Designing a minibinder against a Caudoviricetes DNA ligase domain

A tryptophan on a helix was the most distinctive residue of the target site, which also took in a second, more polar helix and nearby loops. The target was an NAD-dependent DNA ligase adenylation domain-containing protein from Caudoviricetes, possibly just one domain of it, and the binder was a helical protein of 75 residues.

Target sequence: MTPLQELNHRERQVLVHAYLYYKLNKNLVGDNLYDHFSFDLDRLIKKYPEDFKKSVFYKDFHGFNPSSGYYLNYDQPWVRDRAFWLLKVT

Starting binder: SEIEKLLEKLSPDVREMMEKFLEMVESGASLEEIKPEFADIMIFVDDEEDLRRVVKIFKIILVEYFGENRKRRKQ

Folding the sequences together gives this model.
Amino acid sequence: MTPLQELNHRERQVLVHAYLYYKLNKNLVGDNLYDHFSFDLDRLIKKYPEDFKKSVFYKDFHGFNPSSGYYLNYDQPWVRDRAFWLLKVT
Amino acid sequence: SEIEKLLEKLSPDVREMMEKFLEMVESGASLEEIKPEFADIMIFVDDEEDLRRVVKIFKIILVEYFGENRKRRKQ
Repeated sequence: MTPLQELNHRERQVLVHAYLYYKLNKNLVGDNLYDHFSFDLDRLIKKYPEDFKKSVFYKDFHGFNPSSGYYLNYDQPWVRDRAFWLLKVT
Repeated sequence: SEIEKLLEKLSPDVREMMEKFLEMVESGASLEEIKPEFADIMIFVDDEEDLRRVVKIFKIILVEYFGENRKRRKQ
């Protein structure tokens, strides 16, 4: 995957798992999965700032603090849809 | 097979992820091991048709590899 593709993927991971964790009080596949994705996304943003500016969810992650995600705009229709698909399927 | 037909319709990146996922399943990975891997694929996929296809493949896998455990003793 290119840096941009990795950033787009991690952005989706963080939003979907934030919805699961904060909105639904669920951990899909382990206790620290959100923290893992969140800190890994922070590393990618710092490593590839030009690709980050081009990423699909740049608006949602500008000024991102990986220590906490309660303020993220995870309550979007596509995030909710994906979160419920994951709960139904897995 | 139905799985092969669905794989052929996937975008290249999604297909590659699903092919690696199938290798994991065929090597004997447990349901607990494959669920987080499939969840990651579902999050990766941004195309609605590809999402439906990967979910359909997973449901076939559940039936063929996990849904018949009481009939299958050793495989």

All structures were computed, and every statement about binding rested on a prediction of interface quality, with nothing measured. Each variant was made from the best design so far and compared with it. Changes always refer to binder positions.

The first variant changed V to I at position 55, in helix 4, and came out behind in the prediction. Valine had packed against the target's W85 and V89, whereas isoleucine kept only W85. The extra carbon probably fitted this spot less well.

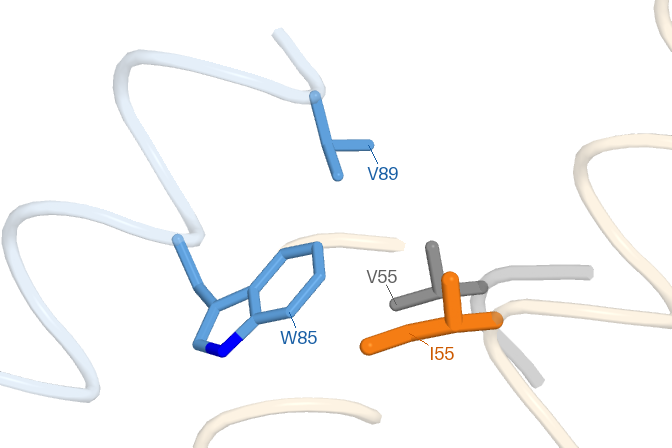
V to I at position 55 beside target W85 and V89, with the old side chain gray, the new one orange and target residues blue. Dashes in these pictures mark polar contacts in a single prediction; only those that persist from model to model count as bonds in the text.

Changing F to V at position 38, in helix 3, also left the design behind in the prediction. The ring had rested on the target's V89, but valine only grazed L86, V89 and T90. Although binder A39 gained packing on target L86, binder K35, M42 and I43 all lost contacts, suggesting that the ring helped seat its neighbours.

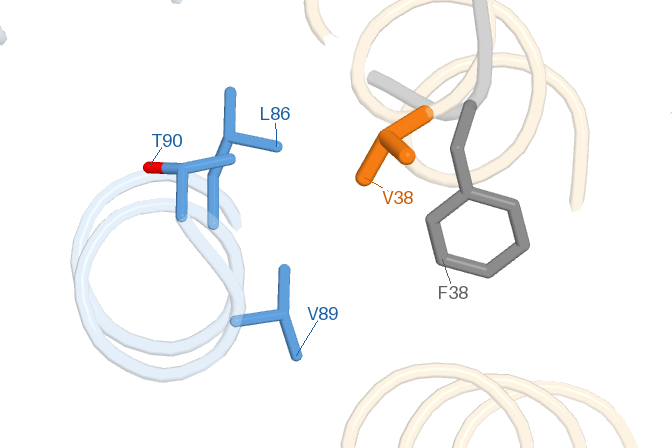
F to V at position 38, with target L86, V89 and T90.

With M to V at position 42, in the same helix, the prediction put the variant behind. Methionine had spanned the target's W85, L86 and V89. Valine kept the backbone hydrogen bond to target R82 but packed only on L86, and binder F58 lost target V89. This hydrophobic patch seemed to need a long, flexible side chain.

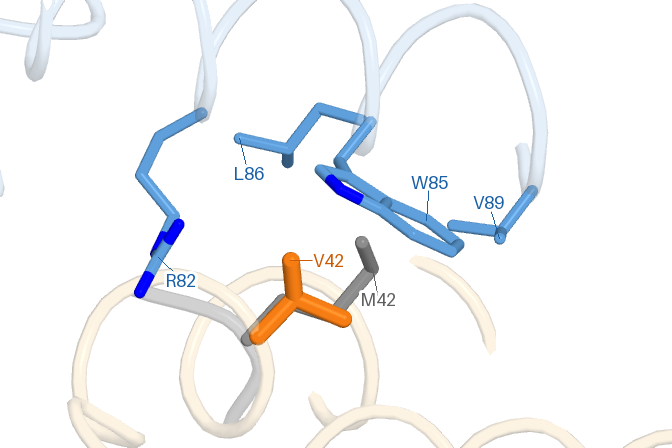
M to V at position 42, with target R82, W85, L86 and V89.

The next variant combined D to A at position 13, I to Q at 43, E to W at 48 and L to Y at 51, and came out far behind. The model could not place it with confidence. Previously, binder D13 had hydrogen bonded to target Q5, E48 had sat near the like-charged target D81, and L51 had packed on target R82. Binder I43 had nestled among the target's R12, Q13, V16, H17 and L86. A polar group there may have been costly, but no single change could be blamed.

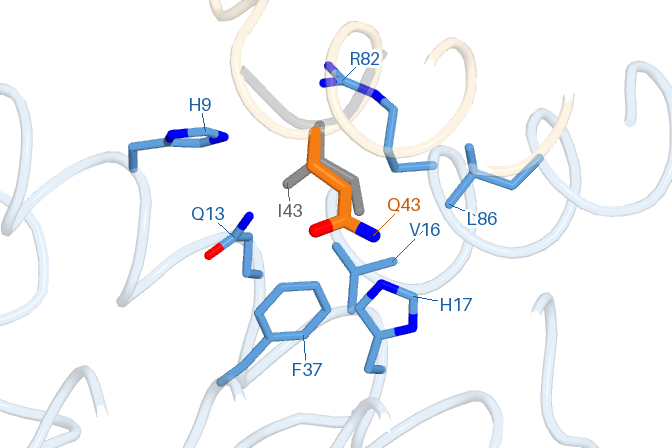
I to Q at position 43, laid onto the earlier design's pose, with target residues including Q13, V16, H17 and L86.

Helix 3 then received P to A at position 36, F to W at 38, D to S at 40 and F to V at 44, which together fell far behind in the prediction. On the target, alanine reached V29, tryptophan covered V89 and T90, and valine touched H9 and Q13. Serine hydrogen bonded to Q13 and packed on F37, but lacked the aspartate's bond to H9. Binder D46 gained a salt bridge to target R82, while binder L51 lost that arginine and K35 lost its bond to target T90. The new contacts evidently did not make up for the rearrangement.

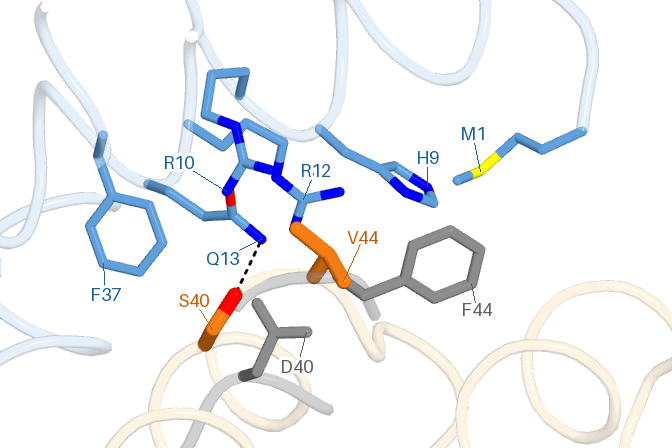
F to V at position 44 and D to S at 40, with target residues including H9, Q13 and F37.

On its own, D to F at position 40 came out far behind. Aspartate had hydrogen bonded to the target's H9 and Q13, and with phenylalanine no reliable pose emerged. A bulky ring unable to make those bonds was probably a poor match for this polar spot.

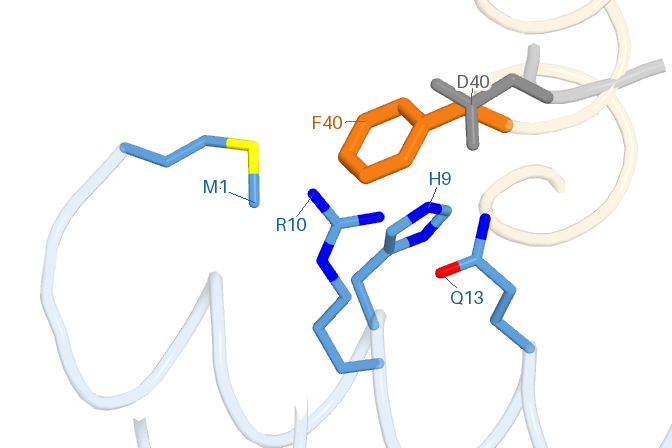
D to F at position 40, with target M1, H9, R10 and Q13.

The prediction also put V to Y at position 45 far behind. This residue, in the loop after helix 3, had bonded to target R82 through its backbone, and the variant's placement was uncertain. Tyrosine could in principle make the same bond, so its bulk may have disturbed the loop.

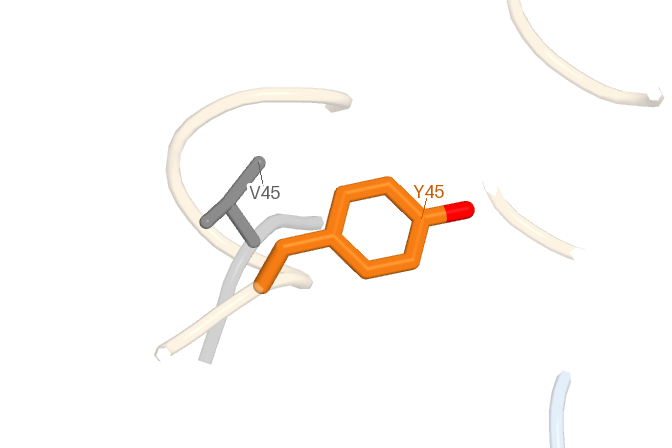
V to Y at position 45, with no target residue close enough to be drawn.

Next door, D to T at position 46 came out ahead in the prediction. Aspartate had hardly reached the target's R12, whereas threonine packed against it, perhaps because its methyl group suited the hydrocarbon stretch of arginine. The change was carried forward.

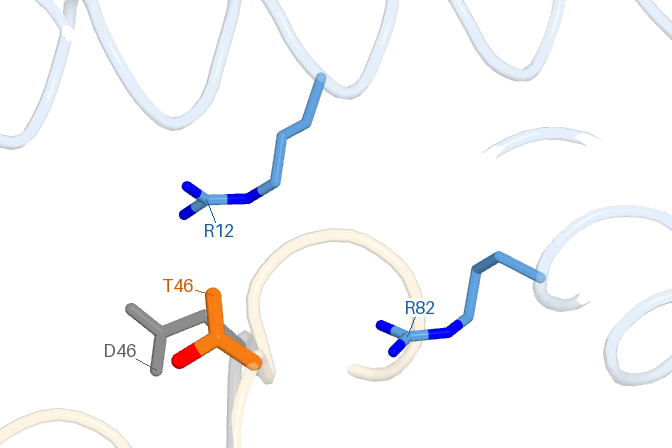
D to T at position 46, with target R12 and R82.

A variant with K to F at position 35, in helix 3, finished far behind. Lysine only brushed the target's T90 in the best design so far, and phenylalanine packed on it. That apparent gain left the outcome unexplained.

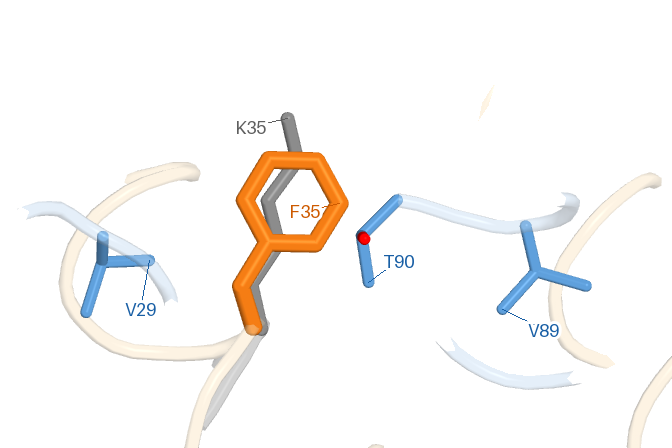
K to F at position 35, with target V29, V89 and T90.

Changing F to Y at position 44 came out about level in the prediction. Both rings lay against the target's M1 and H9, so the hydroxyl seemed to add little, and binder D13 lost its bond to target Q5. Phenylalanine stayed.

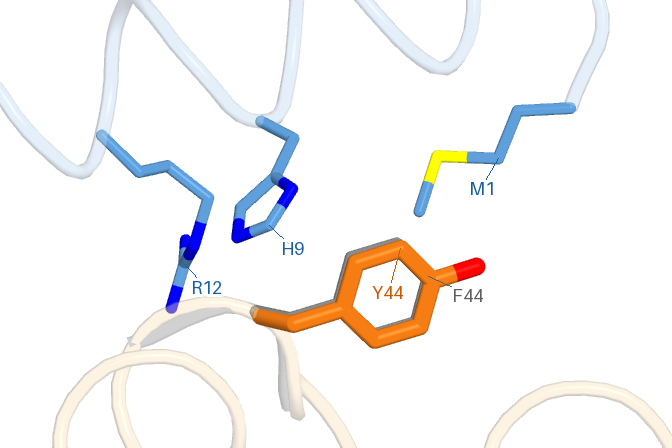
F to Y at position 44, with target M1, H9 and R12.

In helix 4, L to S at position 51 sent the design far behind. Leucine had packed on the target's R82 and W85, and the serine variant found no dependable pose. A small polar side chain presumably could not cover the tryptophan and the arginine's stalk.

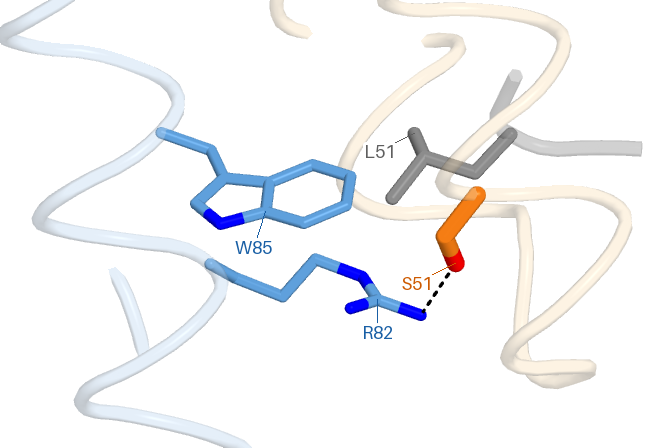
L to S at position 51, with target R82 and W85.

Further along that helix, F to L at position 58 came out far behind in the prediction. Phenylalanine had packed on the target's V89, but leucine made no lasting contact. Binder M42, I43 and V55 also lost packing, as though the ring had supported the wider interface.

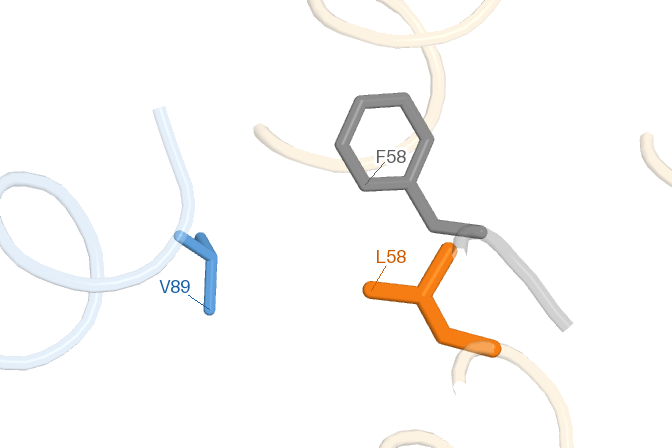
F to L at position 58, with target V89.

Another variant joined D to Y at position 13, M to E at 42, T to E at 46 and R to T at 73, and landed far behind. It could not be placed confidently. The changes removed the side chains that had met target Q5, the patch around W85, and R12, while binder R73 had made no stable contact. Pressing a charge into the hydrophobic patch at position 42 was a plausible cause, though it was not isolated.

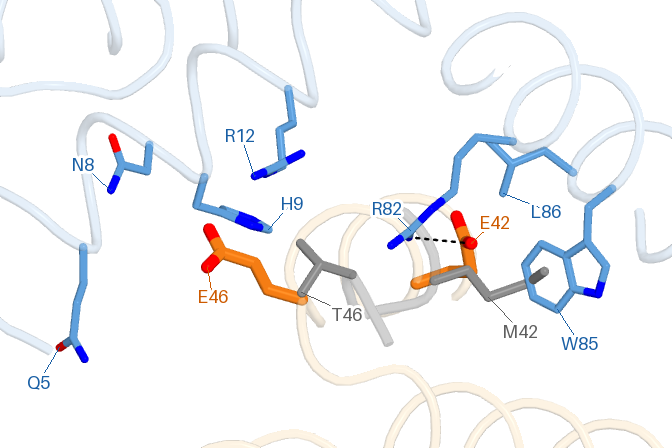
M to E at position 42 and T to E at 46, with target residues including R12, R82, W85 and L86.

Made alone, D to S at position 40 came out ahead in the prediction and was kept. Serine preserved the hydrogen bonds to target H9 and Q13, including the backbone bond to H9, although binder I43 lost target H17. The contacts did not explain the gain, but a small neutral group may have been easier to bury than a charge. The same change had been part of a variant that came out far behind, showing how a combination can hide a useful member.

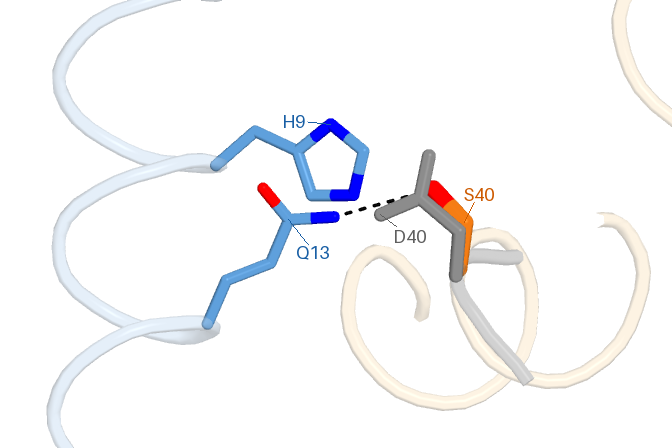
D to S at position 40, with target H9 and Q13.

The combination of K to R at position 5, K to L at 35, A to M at 39 and L to R at 62 moved ahead in the prediction. Alanine had scarcely touched the target, but methionine packed on its L28, V29, L86 and T90. Leucine at 35 kept packing on target T90 while giving up lysine's hydrogen bond to its backbone. Arginine at 62 added a bond to the backbone of target V89, and position 5, in helix 1, still had no regular contact. The broader hydrophobic coverage may have helped, but the credit belonged to the group, which was carried forward whole.

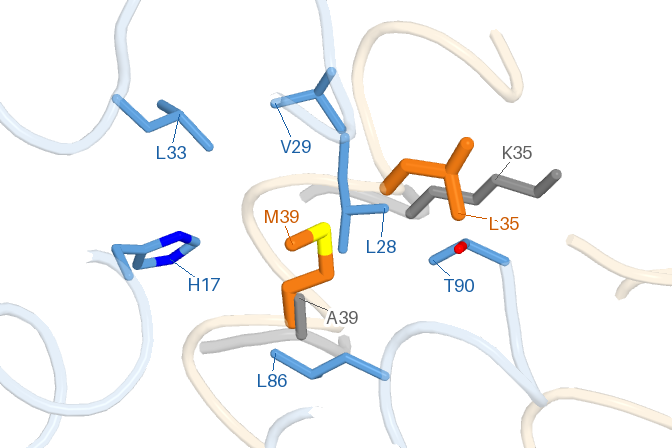
A to M at position 39 and K to L at 35, with target residues including L28, V29, L86 and T90.

On this new background, F to L at position 58 again came out far behind. Leucine just skimmed the target's V89, where the ring had packed, and binder D13 lost its bond to target Q5. The added contacts nearby apparently could not replace the ring's reach.

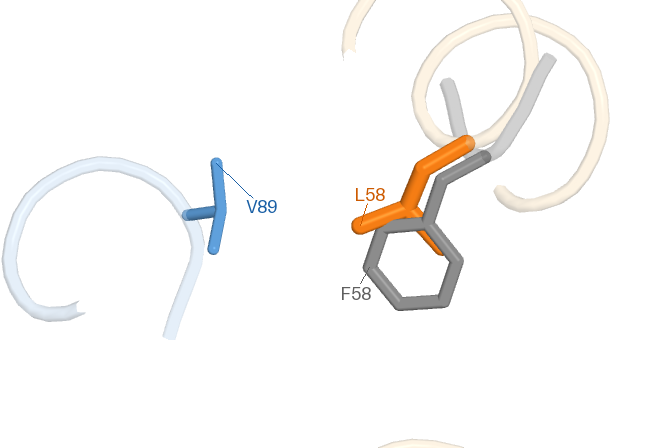
F to L at position 58 on the updated design, with target V89.

The prediction was essentially level for I to V at position 41, in helix 3. Neither residue made a persistent contact with the target, which probably explained the indifference. Isoleucine was retained.

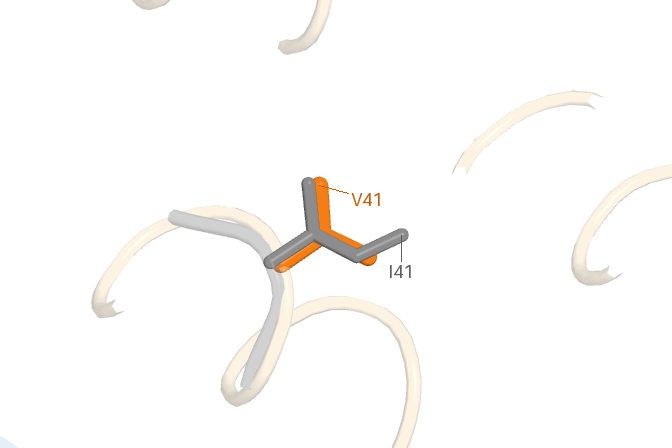
I to V at position 41, with no target residue close enough to be drawn.

A variant carrying P to F at position 36, S to K at 40, V to M at 45 and L to V at 51 came out far behind. Phenylalanine gained packing on the target's L33, H36 and F37, and methionine kept the backbone bonds to target R12 and R82. Lysine, however, lost serine's side-chain bonds to target H9 and Q13, and valine at 51 held target W85 but not R82. Binder E48 gained a salt bridge to that arginine, while D13, M39 and M42 lost contacts. Gains at the rim seemed not to offset losses in the centre.

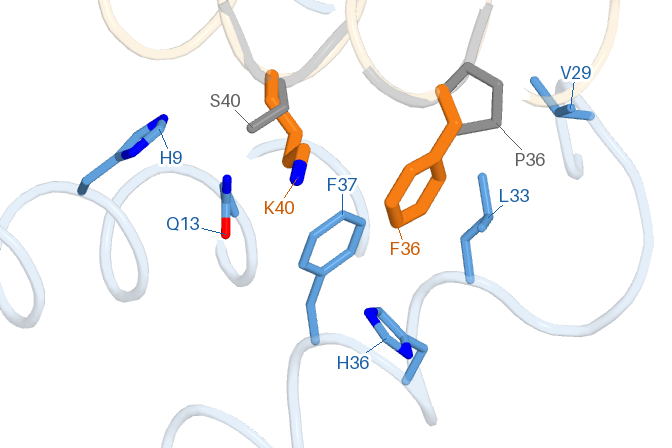
S to K at position 40 and P to F at 36, with target residues including H9, Q13, L33, H36 and F37.

The best design overall carried R5, L35, M39, S40, T46 and R62. It came out far ahead of the start in the prediction, with a confidently modelled interface.

Final binder: SEIERLLEKLSPDVREMMEKFLEMVESGASLEEILPEFMSIMIFVTDEEDLRRVVKIFKIIRVEYFGENRKRRKQ

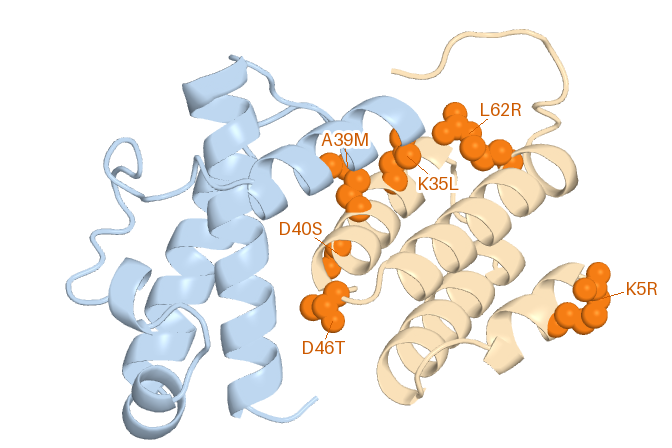
The final complex, with the target pale blue, the binder pale orange and side chains that differ from the start as orange spheres.

The predictions favored close hydrophobic coverage of the target's W85, L86 and V89. On the binder, that meant a long methionine at 42, phenylalanines at 38 and 58, leucine at 51 and valine at 55. Binder I43 bridged the two target helices, though it was never changed alone. M39, L35 and R62 extended the interface around target V29, V89 and T90, and were supported only as a group.

On the polar side, the predictions favored a small hydrogen-bonding serine at 40, facing target H9 and Q13, and accepted either F or Y at 44. They preferred valine to tyrosine at 45, where the backbone bonded to target R12 and R82, and threonine to aspartate at 46, although its packing on R12 was not evident in the final model. They disfavored shortening the side chains at 38, 42, 51 or 58, enlarging the one at 55, and placing aromatic rings at 35, 40 or 45.